# Reshaping a minibinder against a Bacteroidota endoribonuclease

A glutamate set beside a leucine and an isoleucine marked the mostly helical site on the target, an endoribonuclease from Bacteroidota. Facing it was a 67-residue minibinder with two helices joined by a loop. Nothing here was measured: every structure and every effect on binding was computed.

Target sequence: MVVKKYILKTISALDGHYNAASVGDAVYYSKLAIIELCGWIESSMDDIVQHFADRKLKTASYQRIFRKEIKGKNYGFEYETNFRKMMHQTIGLHNMESIEVKLDRSGQIAILLAELNALKLLRNDAAHTHIDATKTYQAPSVTKAQLLRIYPILKEIDREVKAIR

Starting binder: GRARRARPLLALLAMLLRRAERYEEKGYRDPGKSGNFRFLNEERRKILEFLLKKLAAEQPREIRRRQ

Backbone model:
């Protein structure tokens, strides 16, 4: 199940500490917020497909195949190369096409792609730089706004996947 | 102030550090889960260790209880 309570609480707490921090310390809370959001996105994408696999795959042997060959080989949160591919492999092209048509009509796919691409760039920058007090990153409140835009889309996808028979 | 926020921050950072350490021990070290998440988890751990060490230098009694 895709849930936002933990991540929203975490990013809000980091934002509070960001706002109370010295200029030199604030950057660490910004980097942590980005990193935590990216981890939550990956975990949520994994949960969406795992919930379907738990419902549809009955044997321990096939659960292991799913975990190793599908979830294990699709890591990251890029839409095309990670999430969409993992969805194709889990629920099939037919079901994914149906979900994408619905989300595209509402503009949610475009929003999701834009936010995931922006976070990919931020994540890469945050992960490749040593702790450096002179470098700046977006405030955790900006990261929180990205969470609030991404969450309802992932939740809708989770709902659509749960409705597949 | 800063002292009023120290205990909740320490608890948050310690919890996030334990989560990062668990990822290293368990699921995301599977060869099929390599790459981006593992690298990001290393950066998370470095930041958390730095902040916990810095806060320990500012409030040793509270930080020492976490160790």
């Amino acid at each position: 199940m895709v849930v936002k309570k933990y991540i929203l609480k975490t990013i809000s707490a980091l934002d509070g500490h960001y706002n109370a921090a010295s200029v030199g310390d604030a950057v660490y809370y910004s980097k942590l917020a980005i990193i935590e959001l990216c981890g939550w996105i990956e975990s949520s994408m994994d949960d969406i497909v795992q919930h379907f696999a738990d419902r549809k795959l009955k044997t321990a042997s096939y659960q292991r195949i799913f975990r190793k060959e599908i979830k294990g080989k699709n890591y990251g949160f890029e839409y095309e190369t990670n999430f969409r591919k993992m969805m194709h492999q889990t629920i099939g092209l037919h079901n994914m096409e149906s979900i994408e048509v619905k989300l595209d009509r509402s503009g949610q796919i475009a929003i999701l792609l834009a936010e995931l691409n922006a976070l990919k760039l931020l994540r890469n920058d945050a992960a490749h730089t040593h702790i450096d007090a002179t470098k700046t990153y977006q405030a955790p409140s900006v990261t929180k706004a990205q969470l609030l835009r991404i969450y309802p889309i992932l939740k809708e996808i989770d709902r659509e996947v749960k409705a597949i028979r | 102030g800063r002292a009023r926020r120290a205990r909740p921050l320490l608890a948050l950072l310690a919890m996030l550090l334990r989560r990062a350490e668990r990822y290293e021990e368990k699921g995301y070290r599977d060869p099929g889960k390599s790459g981006n998440f593992r690298f990001l988890n290393e950066e998370r751990r470095k930041i958390l260790e730095f902040l916990l060490k810095k806060l320990a230098a500012e409030q040793p009694r509270e930080i020492r209880r976490r160790q």

The binder's first helix laid Leu9, Leu12 and Leu16 along the target. From its second helix, Glu43, Arg44 and Lys54 formed salt bridges with target Lys31, Glu36 and Asp25, respectively. Each mutant was built on, and compared with, the best design up to that point, called the current lead.

## 1. R5F/L40A/K46R

Under R5F/L40A/K46R, predicted binding to the target was better. Binder Arg5 had lacked a steady partner, whereas Phe5 rested against target His17, a plausible pairing of flat rings. In the second helix, Ala40 gave up the leucine's contact with target Ile35 but kept Arg123, and Arg46 came near the similarly charged target Lys31. Binder Tyr23 also gained a hydrogen bond to target Ser43. No substitution could be credited separately, and all three entered the current lead.

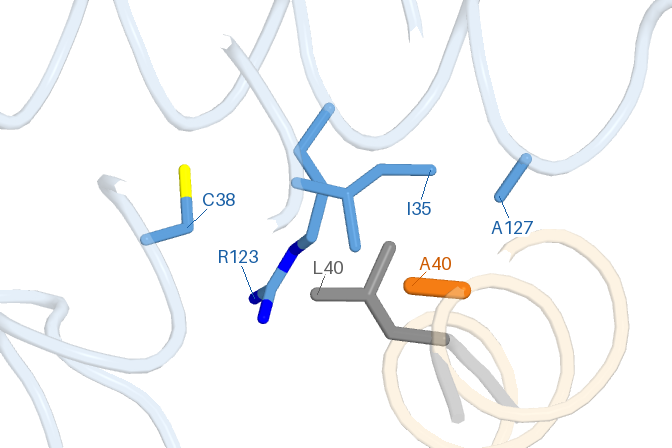
L40A beside target Ile35, Arg123 and Ala127, with the old side chain gray, the new one orange and target residues blue. These views use one predicted model apiece and draw its polar contacts as dashes; only those that persist from model to model count as bonds in the text.

## 2. R44Q/K54R

The verdict on R44Q/K54R was sharply reduced predicted binding. In the second helix, Arg44 had lain against target Ile35 and paired with Glu36, while Lys54 had paired with target Asp25. The mutant could not be placed reliably and was dropped. Arginine preserves the charge at position 54 but glutamine removes it at 44, making R44Q the likelier cause.

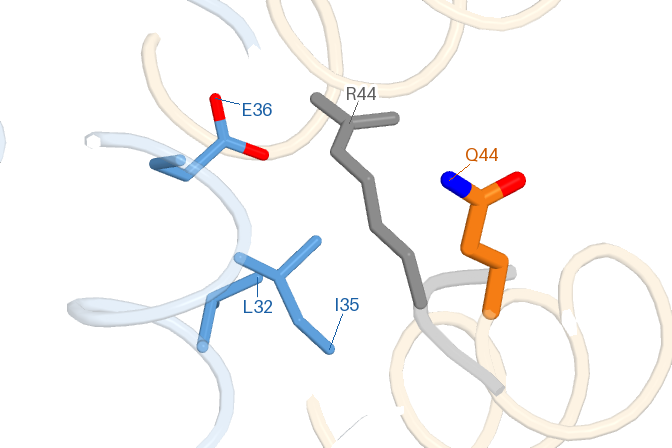
R44Q with target Leu32, Ile35 and Glu36.

## 3. K54V

K54V was assessed as a predicted loss. The binder's lysine had reached target Asp25 to form a salt bridge, whereas the short, uncharged valine found no lasting contact. Losing that charge pair probably hurt, although other contacts changed too, including the loss of binder Tyr23's hydrogen bond. The current lead kept Lys54.

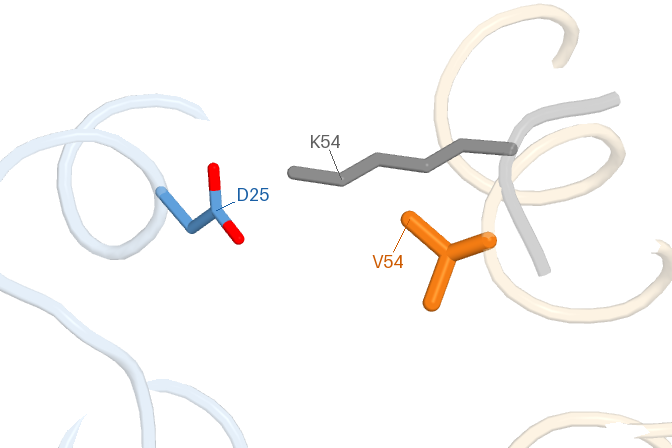
K54V with target Asp25.

## 4. L12R/F50V

Taken as a pair, L12R/F50V appeared to disfavor binding in the model. Binder Leu12 had nestled against target Ala13 and Leu14. Arg12 instead met target Thr10 and brought its positive charge near Lys9, a seemingly poor trade for a nonpolar fit. Binder Val50 still touched target Tyr28, but the pose shifted and binder Arg19 lost target Tyr6 and Glu36. Neither substitution was kept.

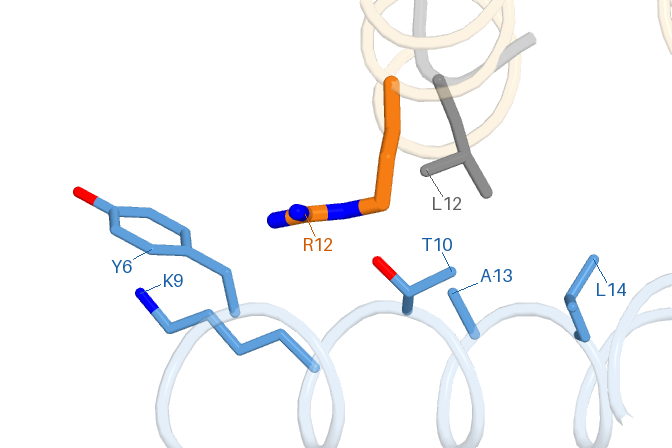
L12R among target Lys9, Thr10, Ala13 and Leu14.

## 5. L48I

With L48I, binding was predicted to be better. Leu48 in the second helix had touched target Leu32, yet its branched isomer had no consistent partner. Other contacts disappeared as well, including the hydrogen bond from binder Tyr23 to target Ser43. The contacts did not explain the gain, but this mutant became the current lead.

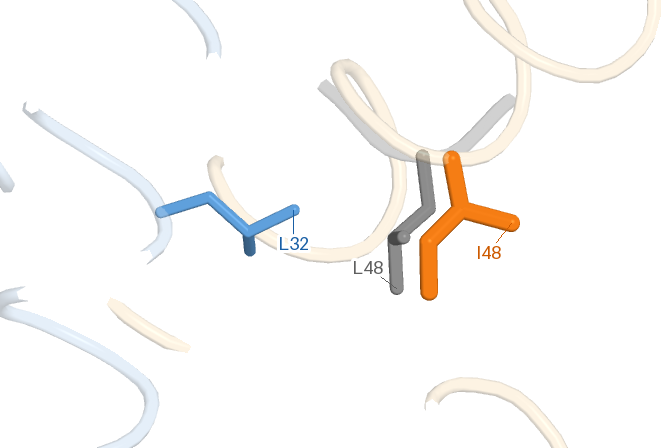
L48I with target Leu32.

## 6. L9R/F37A

The computed verdict on L9R/F37A was improved binding. Binder Arg9 leaned on target His17 as the leucine had, something arginine's long side chain allows. In the second helix, Ala37 only grazed target Glu42 and Arg123, where phenylalanine had pressed against Glu42. Meanwhile, binder Arg44 gained packing against target Leu32 and Glu36, which may have contributed. Both substitutions were carried forward.

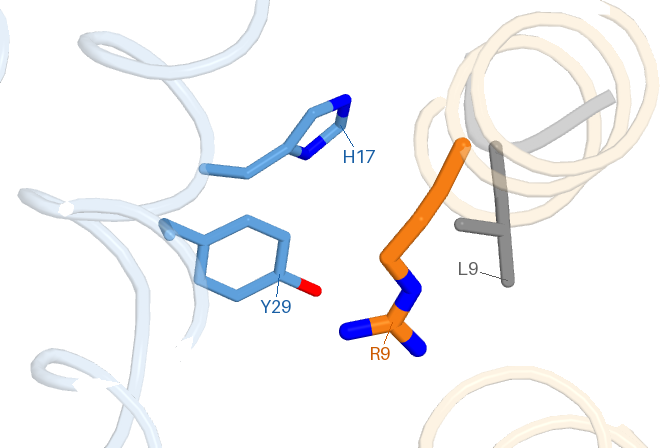
L9R with target His17 and Tyr29.

## 7. L12A/L16V

L12A/L16V came out as a large predicted loss. In the first helix, Ala12 no longer reached target Ala13 and Leu14, and Val16 touched target Thr10 instead of Glu36. The binder shifted, and its Arg19 lost a hydrogen bond to target Thr10. The leucines' bulk probably helped seat this helix, and the current lead retained both.

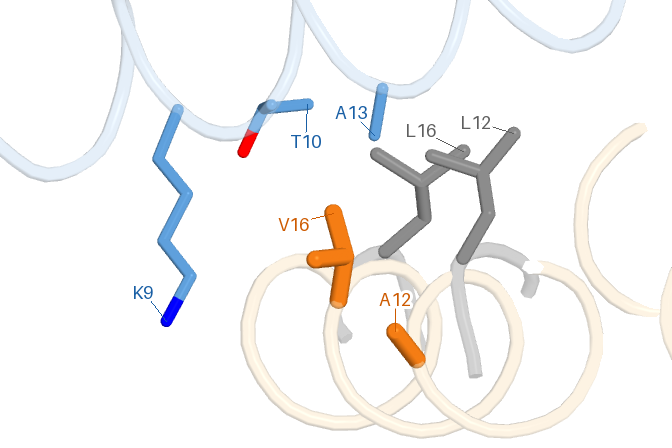
L12A/L16V near target Lys9, Thr10 and Ala13, with the old binder laid onto the new pose.

## 8. D30R/F50L

Taken together, D30R/F50L appeared to favor modelled binding. Asp30 in the binder's loop had made no stable contact, and Arg30 merely brushed target Gly72 and Tyr75. Binder Leu50 took over the phenylalanine's nonpolar contact with target Tyr28. These small differences offered no clear reason for the result. Both substitutions joined the current lead.

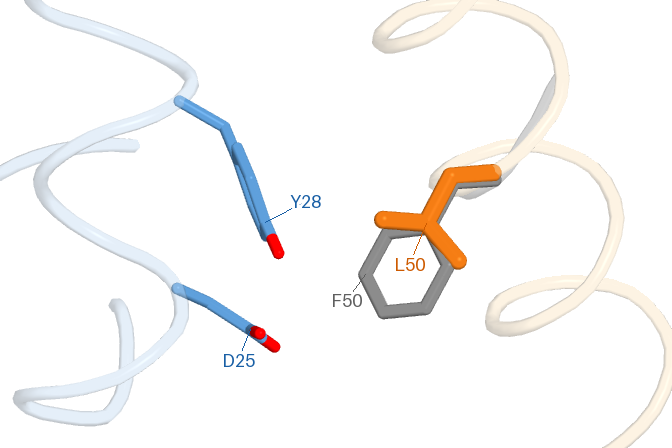
F50L with target Asp25 and Tyr28.

## 9. Y28R/F39G

Under Y28R/F39G, expected binding was better. Binder position 28, in the first helix, had no steady partner before or after, and Gly39 kept only a trace of the phenylalanine's contact with target Ala127. The new interactions lay elsewhere: binder Tyr23 settled against target Gly39 and hydrogen-bonded to the Trp40 backbone, while binder Arg30 formed a salt bridge with target Asp46. Removing a bulky ring may have allowed this adjustment, though neither substitution was tested alone. Both were adopted.

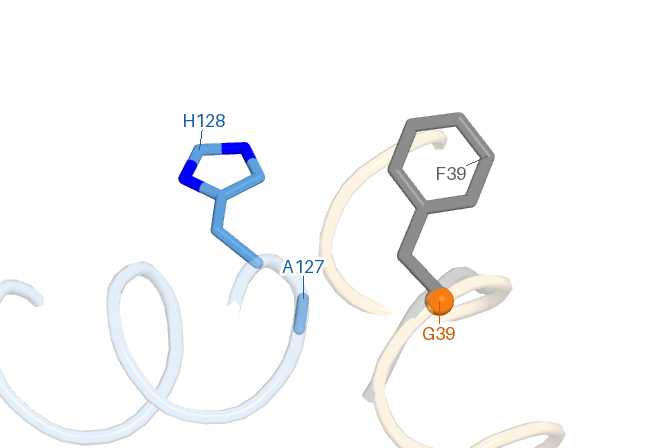
F39G with target Ala127 and His128.

## 10. N41V/R44E

The verdict on N41V/R44E was a steep fall in predicted binding. Binder Asn41 had held no regular contact, but Arg44 had packed against target Ile35, hydrogen-bonded to its backbone and paired with Glu36. No dependable pose emerged for the mutant, plausibly because an acid now replaced the partner of another acid. The current lead stood.

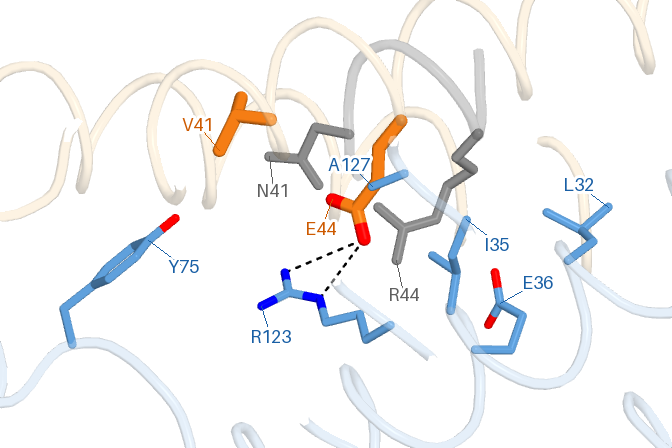
N41V/R44E with target Leu32, Ile35, Glu36, Tyr75 and Arg123.

## 11. Y23R/G32V

Y23R/G32V registered a large computed loss. Tyr23 in the first helix had rested on target Gly39 and hydrogen-bonded to the backbone of Gly39 and Trp40, while Gly32 in the loop had only skimmed target Tyr75. The mutant's placement was uncertain. Either losing the ring or restricting the loop could have been responsible, and both substitutions were discarded.

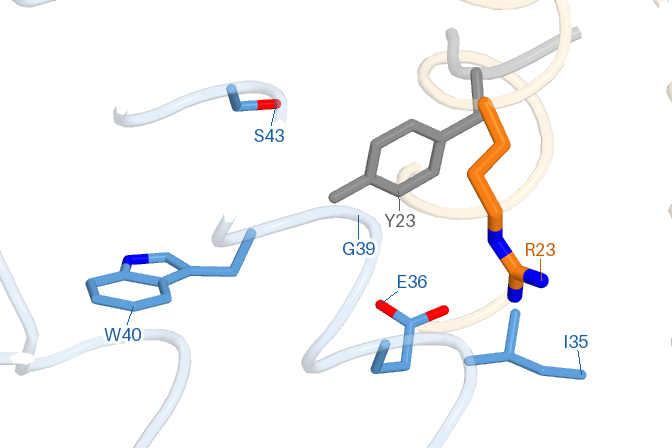
Y23R near target Glu36, Gly39, Trp40 and Ser43, with the mutant laid onto the earlier design's pose.

## 12. G32V/R44E

In combination, G32V/R44E appeared to strongly disfavor predicted binding. Again there was no trustworthy pose to inspect. The charge reversal at binder position 44 removed a positive partner of target Glu36, as in mutant 10, so the result said little about valine in the loop. The current lead was unchanged.

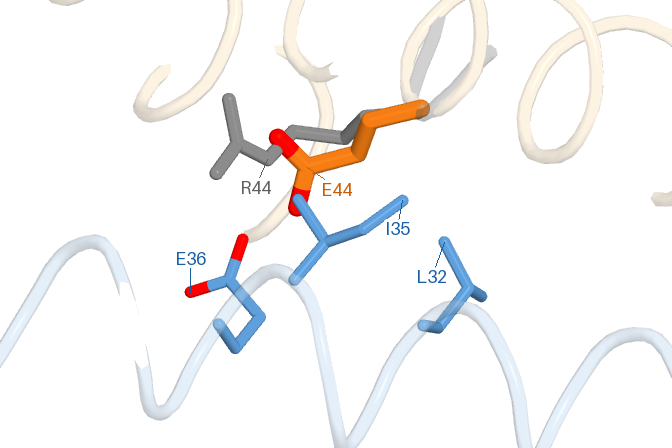
R44E with target Leu32, Ile35 and Glu36.

## 13. Y23R

Under Y23R alone, predicted binding was far worse. This one substitution was enough to leave the binder without a convincing pose. A glycine such as target Gly39 leaves room for a ring to approach the backbone, and flexible, charged arginine apparently could not reproduce tyrosine's packing and hydrogen bonds there. Binder Tyr23 stayed.

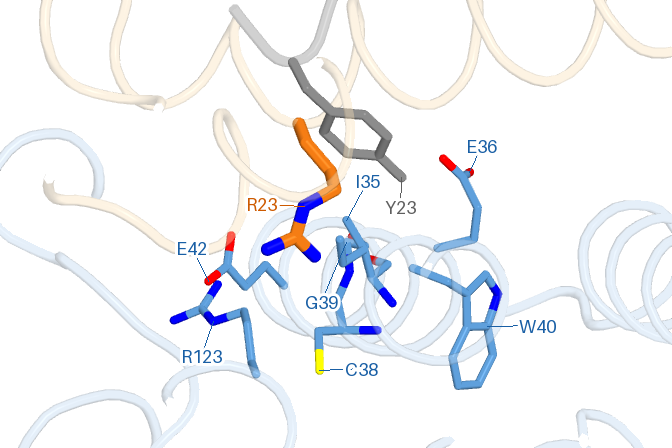
Y23R near target Gly39, Trp40, Glu42 and Arg123, with the mutant superimposed on the earlier design's pose.

## 14. A6L/R18A/R44E

The modelled verdict on A6L/R18A/R44E was greatly reduced binding. Positions 6 and 18 of the first helix had no steady target contact in either form. Binder Glu44 lay against target Leu32 and Ile35, but with its negative charge close to Glu36, supporting repulsion as an explanation. Binder Tyr23 also lost part of its hold, and Lys26 lost its salt bridge to target Asp46. The mutant was set aside.

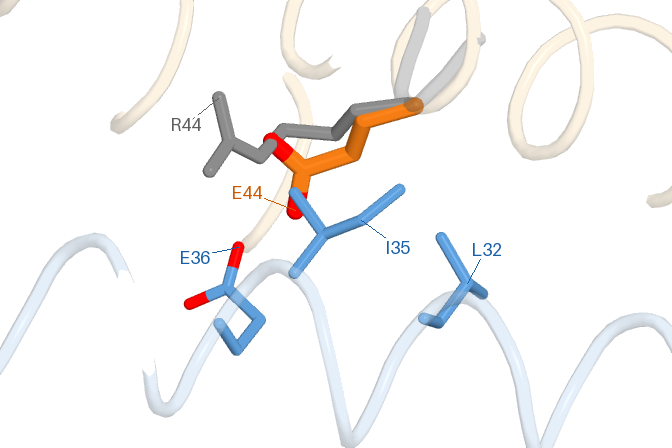
R44E beside target Leu32, Ile35 and Glu36.

## 15. R19K/A40I/L50F

R19K/A40I/L50F was rated a large predicted loss. Binder Lys19 kept target Tyr6 and Glu36 but lacked arginine's hydrogen bond to Thr10. Binder Ile40 added target Ile35 and Ala127 to its Arg123 contact, and Phe50 stayed on target Tyr28. Elsewhere, binder Tyr23 and Arg30 lost hydrogen bonds to the target backbone, and binder Glu58 approached the likewise negative target Asp25. The extra packing apparently did not offset these polar changes, although no single substitution could be blamed. None was kept.

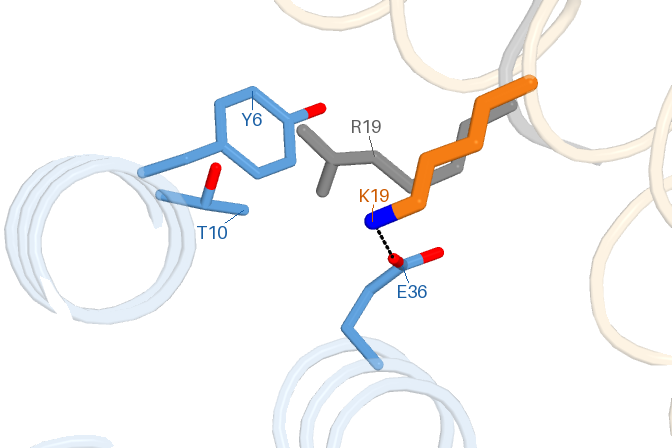
R19K with target Tyr6, Thr10 and Glu36.

## 16. G32V/L55T

Taken jointly, G32V/L55T appeared to disfavor computed binding severely. Binder Gly32 had made only glancing contact with target Tyr75, and Leu55 in the second helix had no steady partner, so lost contacts did not explain why the pose became unreliable. The loop may have needed glycine's backbone freedom, but G32V was never tested alone. The current lead remained.

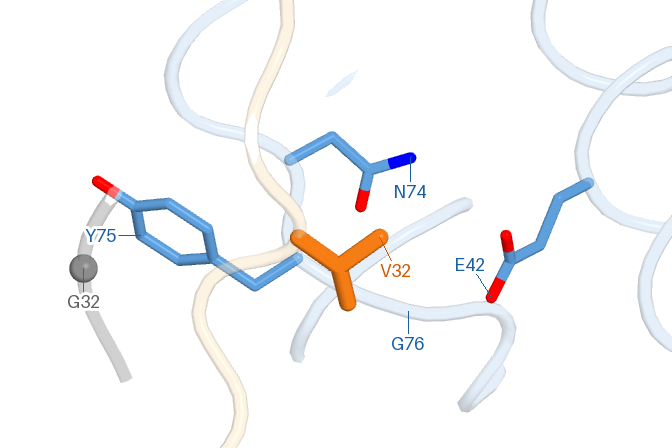
G32V near target Glu42, Asn74, Tyr75 and Gly76, with the mutant laid onto the earlier design's pose.

## The resulting design and what the target wanted

The best design was mutant 9, carrying R5F/L9R/Y28R/D30R/F37A/F39G/L40A/K46R/L48I/F50L. It was predicted to bind far better than the start, with a confidently modelled interface.

Final binder: GRARFARPRLALLAMLLRRAERYEEKGRRRPGKSGNARGANEERRRIIELLLKKLAAEQPREIRRRQ

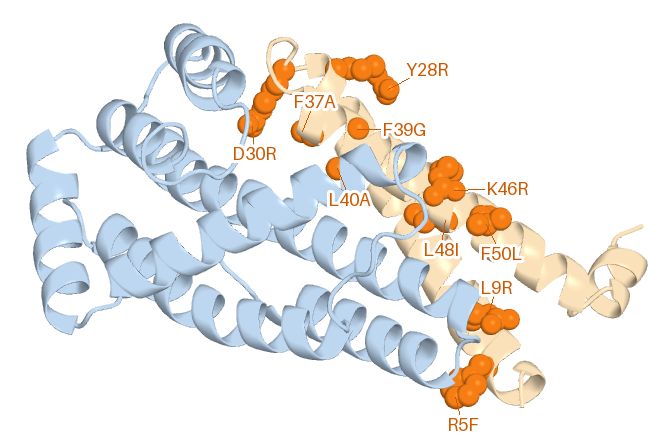
The whole final complex, with the target pale blue, the binder pale orange and side chains that differ from the start as orange spheres.

The predictions favored positive side chains opposite the target's acids: binder Arg44 and Arg19 at Glu36, Lys54 at Asp25, and Lys26 and Arg30 at Asp46. They also favored tyrosine at binder position 23, against the backbone of target Gly39 and Trp40. Single substitutions supported Tyr23 and Lys54 directly, and every mutant lacking Arg44 fared far worse.

Around these polar contacts, the preferred designs placed nonpolar side chains: binder Phe5 on target His17, Leu12 on target Ala13 and Leu14, Leu16 alongside, and Ile47, Leu50 and Leu51 around target Tyr28. Small residues sufficed at binder positions 37, 39 and 40.

The predictions argued against an acid facing target Glu36, arginine at binder position 23 and valine at 54. Less certainly, because the substitutions came in groups, they also argued against charging Leu12, shrinking Leu12 and Leu16, or replacing the loop's Gly32 with valine.